Antibody variants against a cellobiose-specific IIB component

The binder covers a surface made of the N-terminal segment, a helix end with its adjoining acidic loop, and the C-terminal helix of its target, the PTS system cellobiose-specific IIB component from Bacilli. All structures and binding effects here are computed, not measured.

Target sequence: MSEMNIMLVCSAGMSTSMLVSAMKKEIKNMELEANVFAKPSTEAIEYAETEEVSVLLLGPQVKFMESRFKESLEGKNIPIAVIDSRNYGTMNGKKVLQQALDLANK

Starting antibody Fv: VH: EVQLVQSGAEVKKPGESLKISCKGSGYLFLFTYLGWVRQMPGKGLEWMGIIFPLFSKIRYSPSFQGQVTISADKSITTAYLQWSSLKASDTAMYYCARDHKTYGLAYWGQGTLVTVSS VL: DIVMTQTPLSSPVTLGQPASISCRSSQSLLNSNGNNRLSWLQQRPGQPPRLLIYDASNRFSGVPDRFSGSGAGTDFTLKISRVEAEDVGVYYCMQLLQYPRTFGGGTKVEIK

Structure prediction before any mutation:
């Protein structure tokens, strides 16, 4: 299985499936040992507390939750950032993936 | 183009320490597994272990656990294989190889010959 | 650990004739995705190993079609349809189902 797990967090009931698909395509093209998936904001904290998450990226629609995520996951040593809104809006899988890789290598 | 370039041949005496290197380029070194393989003179291949460089997450073959140290320096995309006290039985060719999830060991370094003799 | 057993140890072959190498694993190499996690490597004299076949039967990029792999579960075969001078070397099977990765003992192919 992949060593690096990238979680995207979207608003409750919304899907980022096209962005996830674009990122998976880039992971395959670059032959990376990484996995990307999305969770709604209502499930994301509990998932990150119980499962392996390497990097957590918040969708722009839930950026107001950034401090809550950082506080709730403080002990987990998971880098957290908000997805660049232009790259999210254009579903730029390559640039969002690069943001995740840069964040993981801080 | 994927390249794995290893440090040069070594001639050592028993009891000396040694650290050999494998520098990766042409791919995202930090985000892929890199493995080490031993080949004793005239013998077959032995898998020693792997590292995921980003997290320095290491898995050793049981035969090599405690016998060598695998590590990486993220800033120069280089992996290392290290002995604290060499034995004559450590005389071998040592290869680094990228451990691809689909293809396995498809990309290999040129090898580092280590000779340990009195 | 999964034990990999190769036969024969040595395979002297006349140029242009076929060669066949067997690899047996101590347990099935079939993973949950339906892939048999077995690779074949070639090591020419003085060179590092080179990947020929992955997942039992798929040729890696740049590998001539005279090399073919077959088998499933615990029994695998590498075939060279017409051996050429450049095919001299030692061939290894390797399992990728689990850690530690393990190799077969090798089969030396040489021209008689």
């Amino acid at each position: 299985m992949s060593e690096m797990n990238i979680m995207l967090v979207c608003s409750a009931g919304m899907s980022t499936s096209m962005l996830v698909s674009a990122m998976k395509k880039e992971i395959k093209n670059m032959e990376l040992e990484a996995n990307v998936f999305a969770k709604p904001s209502t499930e994301a904290i509990e998932y990150a507390e119980t499962e392996e998450v390497s990097v957590l990226l918040l969708g722009p629609q839930v950026k107001f939750m950034e401090s809550r995520f950082k506080e709730s996951l403080e002990g987990k040593n998971i880098p957290i950032a908000v997805i660049d809104s232009r790259n999210y809006g254009t579903m730029n899988g390559k640039k969002v993936l690069q943001q995740a890789l840069d964040l993981a290598n801080k | 183009e994927v390249q794995l370039v290893q440090s040069g041949a070594e001639v050592k005496k028993p009891g000396e320490s040694l650290k050999i290197s494998c520098k990766g380029s042409g791919y995202l070194f930090l985000f892929t597994y890199l493995g080490w393989v031993r080949q004793m003179p005239g013998k077959g291949l032995e898998w020693m272990g792997i590292i995921f460089p980003l997290f320095s997450k290491i898995r050793y073959s049981p035969s090599f656990q405690g016998q060598v140290t695998i590590s990486a320096d993220k800033s120069i995309t280089t992996a290392y294989l290290q002995w604290s006290s060499l034995k004559a039985s450590d005389t071998a060719m040592y290869y680094c190889a990228r451990d691809h999830k689909t293809y396995g060991l498809a990309y290999w370094g040129q090898g580092t010959l280590v000779t340990v003799s009195s | 650990d999964i034990v990999m057993t190769q036969t024969p140890l040595s395979s002297p072959v006349t140029l242009g004739q076929p060669a066949s190498i067997s690899c047996r694993s101590s347990q099935s190499l079939l993973n949950s995705n339906g892939n048999n996690r077995l690779s074949w490597l070639q090591q020419r004299p003085g060179q590092p190993p080179r990947l020929l076949i992955y997942d039992a039967s798929n040729r890696f990029s740049g590998v001539p079609d005279r090399f073919s792999g077959s088998g499933a579960g615990t029994d695998f075969t590498l075939k060279i349809s017409r051996v050429e001078a450049e095919d001299v070397g030692v061939y290894y099977c390797m399992q990728l189902l689990q850690y530690p990765r393990t190799f077969g003992g090798g089969t030396k192919v040489e021209i008689k």

Numbering is sequential along each chain. Antibody residues are marked VH or VL, and unmarked residues are the target's. Each mutant is built on and compared with the incumbent, the best design so far.

1. VH Phe31→Asp with VH Phe55→Tyr gives far lower predicted affinity. In the start, VH Phe31 rests against Met4 and Leu101 and shares a backbone hydrogen bond with Glu33, while VH Phe55 grazes Glu3 and Ser54. The mutant cannot be placed reliably, but a carboxylate plausibly suits neither the hydrophobic patch nor its acidic surroundings.

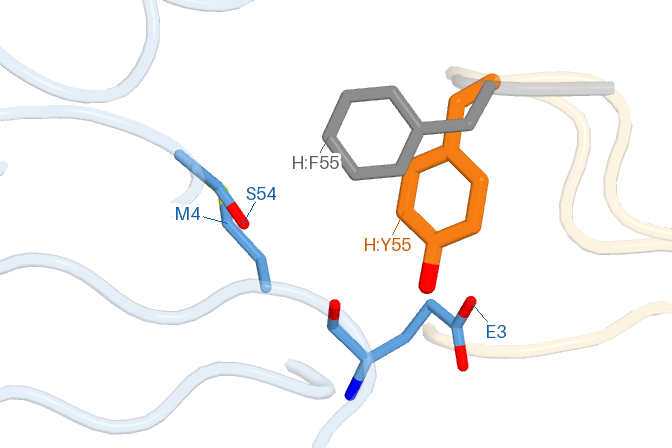
VH Phe55→Tyr, overlaid on the starting pose, with the old side chain gray, the new one orange, and target Glu3, Met4 and Ser54 blue. These views use one predicted model apiece and draw its polar contacts as dashes; some don't hold up in repeat predictions, and the text doesn't count them.

2. With VH Phe52→Ser and VL Arg37→Lys, predicted affinity is far higher, and this becomes the incumbent. The ring lay against Glu3 and Glu33, whereas serine only brushes Met1 and Ser2. VH Tyr33 trades its Glu3 contacts for packing with Met1 and a hydrogen bond to the Ser2 backbone. VH Ile50 also reaches Met1, and VH Leu54 leaves Asn105. Removing bulk may let the target's N-terminus settle in. VL position 37 makes no lasting contact either way, though its contribution cannot be separated.

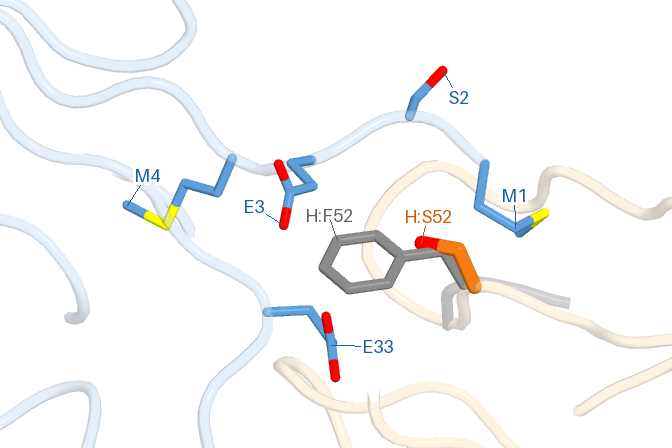
VH Phe52→Ser with target Met1, Ser2, Glu3, Met4 and Glu33.

3. VH Phe55→Ala plus VH Arg98→Tyr lowers predicted affinity sharply. In the incumbent, VH Phe55 lies across Ser2, Glu3 and Met4, and VH Arg98 forms a salt bridge with Glu31. No dependable model of the mutant complex emerges, but losing both the ring and the charge is a likely explanation.

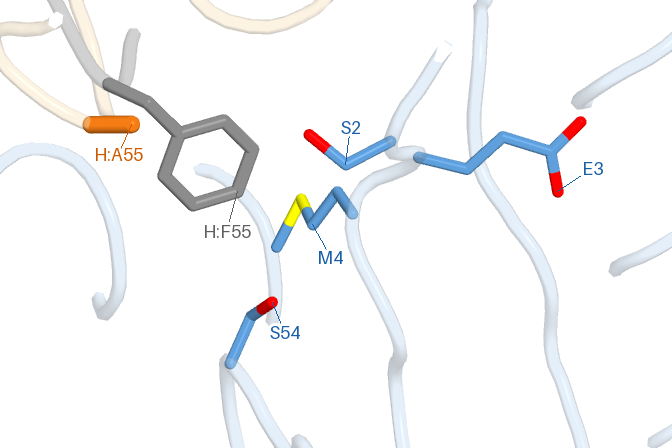
VH Phe55→Ala with target Ser2, Glu3, Met4 and Ser54.

4. For VH Asp99→Arg and VH Tyr103→Arg, predicted affinity is much lower. VH Asp99 only skims Glu33, while VH Tyr103 leans on Glu31. The mutant's binding geometry is uncertain, so the cause is too, but nearby glutamates evidently do not guarantee that arginines help.

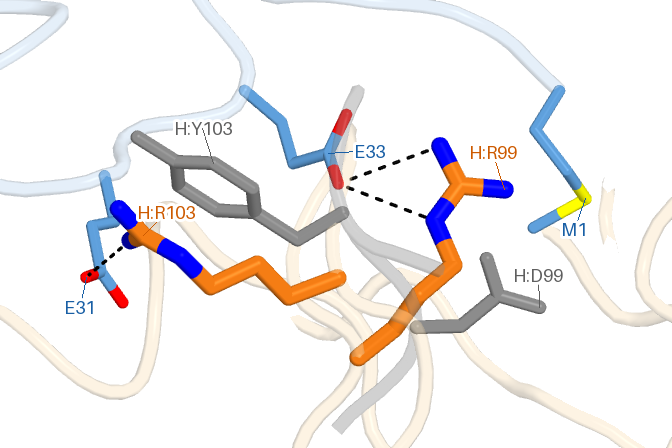
VH Asp99→Arg and VH Tyr103→Arg with target Met1, Glu31 and Glu33.

5. VH Phe55→Arg with VH Tyr107→Arg leaves predicted affinity far lower. VH Arg55 hydrogen-bonds to Ser2 and pairs with Glu52, VH Arg107 turns a marginal Glu31 contact into a salt bridge, and VH Tyr27 gains contacts with Leu101 and Asp102. However, the packing of VH Phe55 is gone, VH Leu54 leaves Met4, and VH Phe31 loses its backbone bond to Glu33. Salt bridges must compete with water and probably cannot repay those losses.

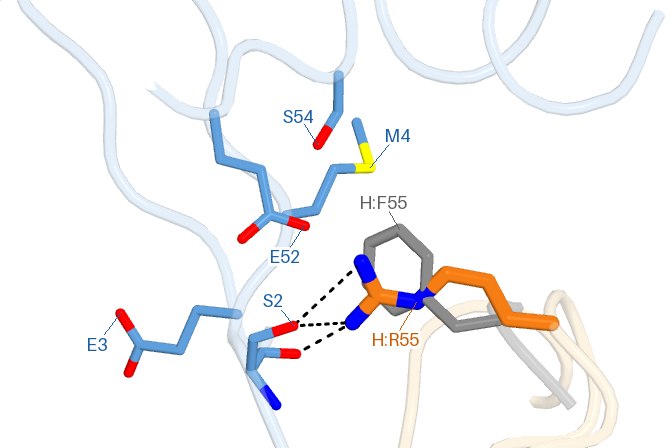
VH Phe55→Arg with target Ser2, Glu3, Met4 and Glu52.

6. Combining VH Leu30→Asn and VL Tyr99→Ile lowers predicted affinity. VH position 30 exchanges packing for a hydrogen bond with Asn105, and VL position 99 still meets Met1. VH Phe31 gains Asn105 and VH Arg59 gains Met1, so the contacts do not readily explain the decline.

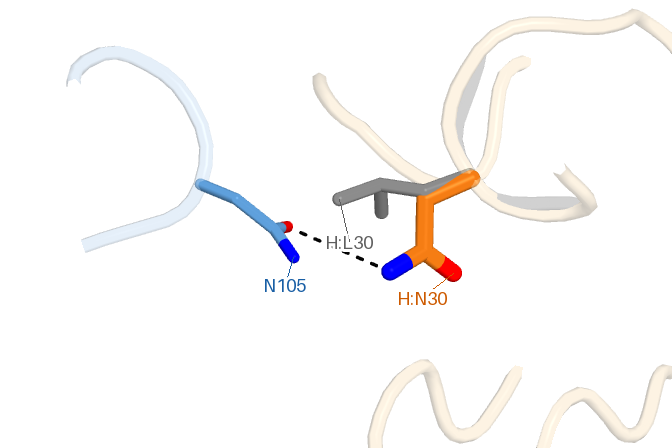
VH Leu30→Asn with target Asn105.

7. VH Leu30→Ala alone gives higher predicted affinity and is carried forward. Leucine pressed against Asn105, which alanine hardly reaches. Asn105 now packs with VH Phe31 and hydrogen-bonds to framework residue VH Lys74, suggesting that a small side chain gives others better access to the helix end.

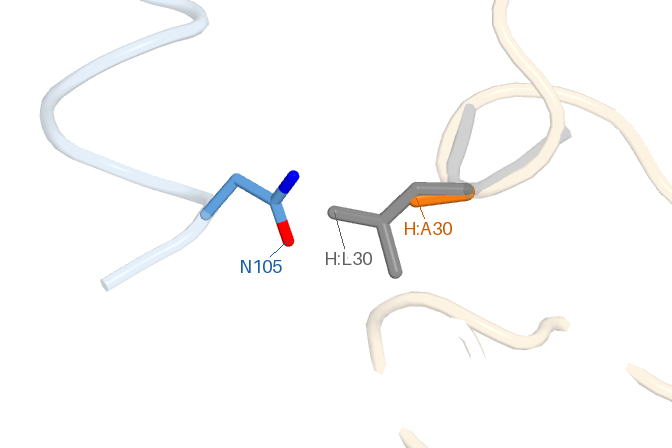
VH Leu30→Ala with target Asn105.

8. With VH Lys101→Ser and VL Asn31→Asp, predicted affinity is higher, and both replacements are kept. Serine preserves the hydrogen bond from its backbone to Glu33 and adds one from its hydroxyl. A short donor may suit this carboxylate better than a long, flexible lysine. VL position 31 has no persistent target contact before or after, but an indirect effect remains possible.

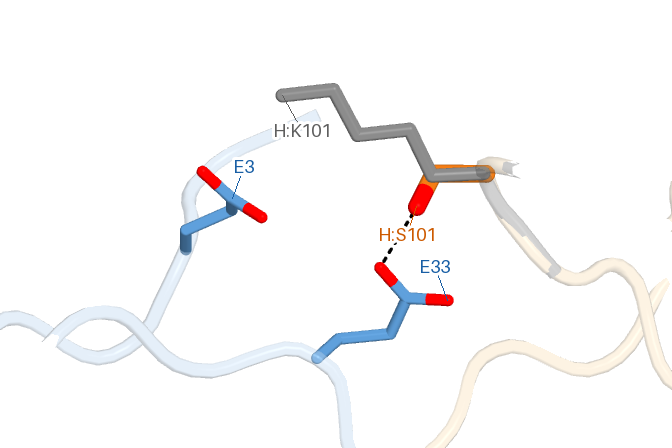
VH Lys101→Ser with target Glu3 and Glu33.

9. VH Phe31→Leu and VH Leu54→Val together make predicted affinity far lower. VH Leu31 retains Met4, Leu101 and the backbone bond to Glu33 but loses Asn105. VH Val54 gives up Met4 and merely grazes Ala104. The smaller side chains probably underfill the hydrophobic patch, and new contacts from VH Tyr33 to Ser2 and VH Tyr107 to Glu31 do not compensate.

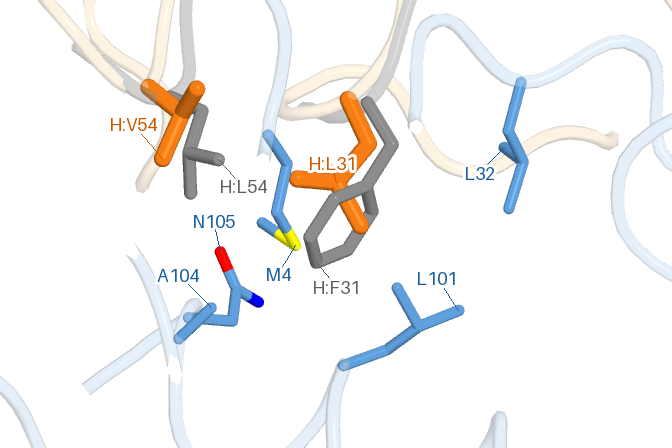
VH Phe31→Leu and VH Leu54→Val with target Met4, Leu101, Ala104 and Asn105.

10. VH Ser101→Asn paired with VL Tyr99→Ile has lower predicted affinity. Asparagine keeps the hydrogen bonds to Glu33 and adds packing, while isoleucine still touches Met1, so no lost partner explains the result. The VL replacement is shared with mutant 6, which makes it a suspect without isolating it.

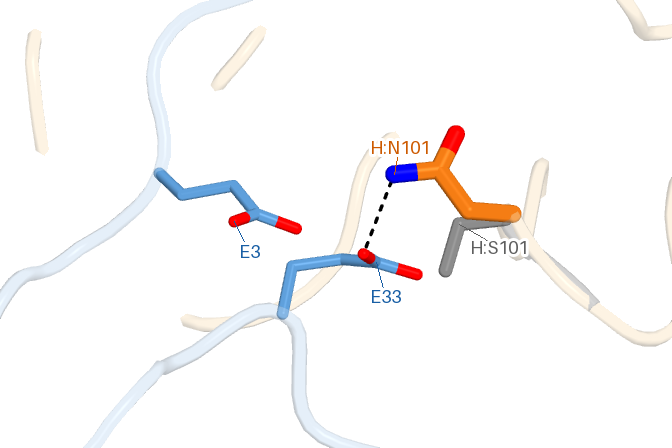
VH Ser101→Asn with target Glu3 and Glu33.

11. For VH Thr32→Tyr with VL Tyr99→Val, predicted affinity is lower. Threonine touched Leu32; tyrosine also reaches Glu31 and bonds to the Met30 backbone. VH Phe31 and VH His100 gain contacts along this loop, but VH Leu28 loses Leu32, VH Leu54 loses Met4, and VH Phe31 loses its backbone bond to Glu33. The larger ring may displace its neighbours, or VL Val99, though still against Met1, may cover it less well.

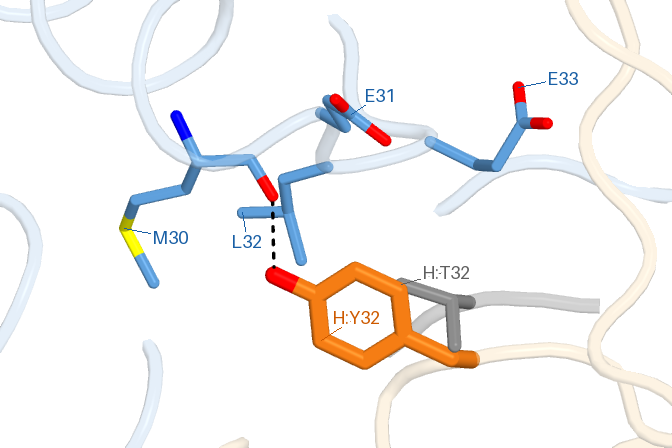
VH Thr32→Tyr with target Met30, Glu31, Leu32 and Glu33.

12. VH Leu54→Tyr plus VH His100→Tyr leaves predicted affinity about unchanged, so the incumbent stays. VH position 54 shifts from Met4 to Ala104, VH Tyr100 keeps Glu31 and adds Glu33, and VH Tyr103 gains a hydrogen bond to Glu31. Both replacements may be tolerated, or their effects may cancel.

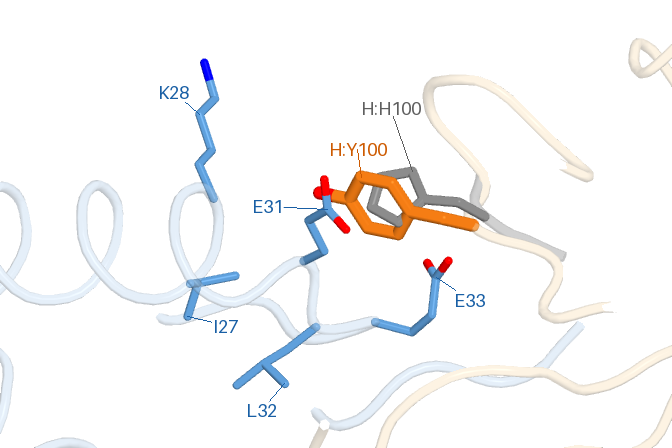
VH His100→Tyr with target Glu31, Leu32 and Glu33.

13. VH Tyr33→Ile by itself gives far lower predicted affinity. Isoleucine still lies against Met1 and Glu33 but cannot make tyrosine's hydrogen bond to the Ser2 backbone. New contacts from VH Ser52 to Met1 and VH Tyr107 to Glu31 do not make up the difference. The ring and its hydroxyl probably hold the target's N-terminus in place.

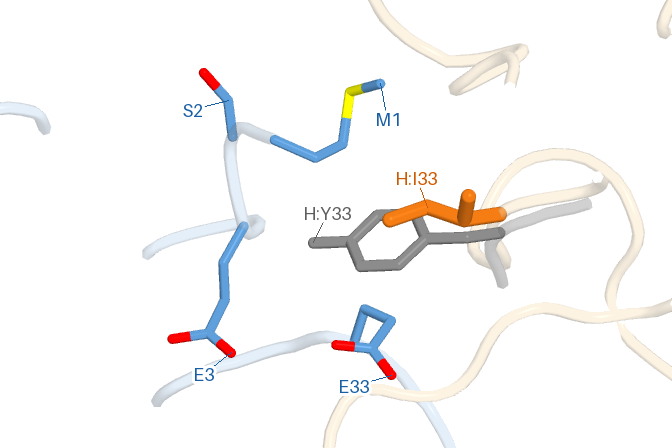
VH Tyr33→Ile with target Met1, Ser2, Glu3 and Glu33.

14. After VH Lys57→Val, predicted affinity is essentially the same, and the replacement is not kept. Although this lysine formed a salt bridge with Glu3 in the start, in the incumbent it only brushes Met1 and Ser2, as valine does. The position now appears peripheral.

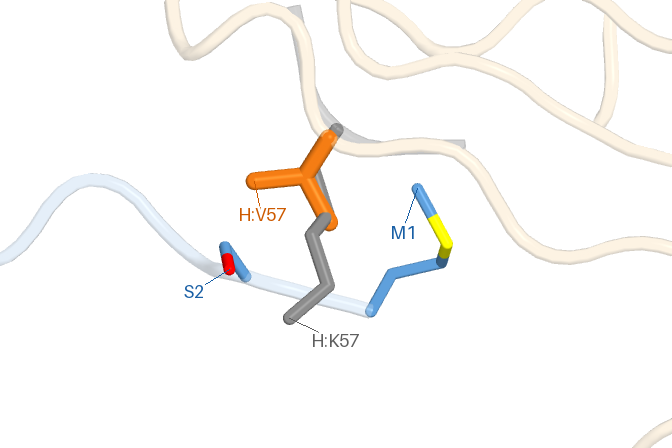
VH Lys57→Val with target Met1 and Ser2.

15. VH Phe31→Val with VH Ile50→Tyr lowers predicted affinity greatly. In the incumbent, VH Phe31 spans Met4, Leu101 and Asn105, and VH Ile50 supports Met1. The mutant has no trustworthy modelled placement. Valine may be too short for the patch, and tyrosine may crowd the N-terminus.

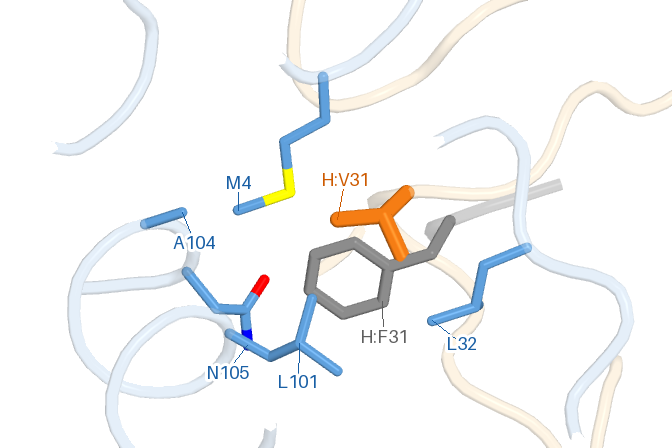
VH Phe31→Val with target Met4, Leu32, Leu101 and Asn105.

The best design overall is mutant 8, with a confidently modelled interface and far higher predicted affinity than the start. It carries VH Leu30→Ala, VH Phe52→Ser, VH Lys101→Ser, VL Asn31→Asp and VL Arg37→Lys.

Final sequence: VH: EVQLVQSGAEVKKPGESLKISCKGSGYLFAFTYLGWVRQMPGKGLEWMGIISPLFSKIRYSPSFQGQVTISADKSITTAYLQWSSLKASDTAMYYCARDHSTYGLAYWGQGTLVTVSS VL: DIVMTQTPLSSPVTLGQPASISCRSSQSLLDSNGNNKLSWLQQRPGQPPRLLIYDASNRFSGVPDRFSGSGAGTDFTLKISRVEAEDVGVYYCMQLLQYPRTFGGGTKVEIK

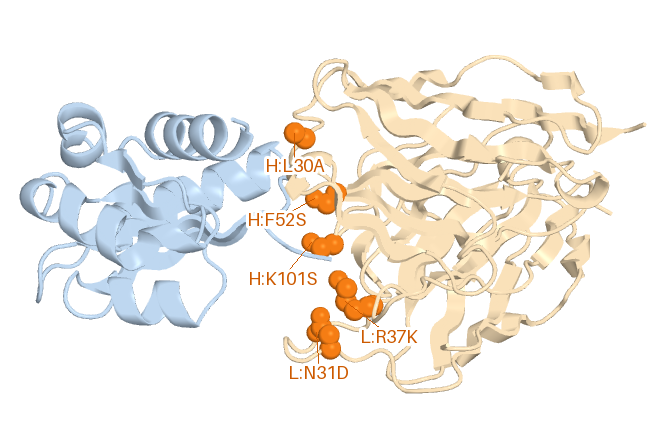
The final complex, with the target pale blue, the binder pale orange, and side chains that differ from the start as orange spheres.

The predictions favor a binder that covers the target's hydrophobic residues with large nonpolar side chains: VH Phe31 against Met4 and Leu101, VH Leu54 and VH Phe55 against Met4, and VH Leu28 against Met30 and Leu32. At the N-terminus, the clearest preference is for VH Tyr33, which bonds to the Ser2 backbone and surrounds Met1 together with VH Ile50 and VL Tyr99. Along the acidic loop, the favored arrangement has VH Arg98 paired with Glu31, the rings of VH His100 and VH Tyr103 alongside, and a short hydrogen-bond donor at VH position 101 facing Glu33.

The predictions also favor small residues at VH position 30 and, probably, VH position 52. They argue against shrinking or charging VH Phe31 and VH Phe55, exchanging VL Tyr99 for a branched aliphatic residue, or adding arginines at the expense of packing, although these cautions rest on paired replacements.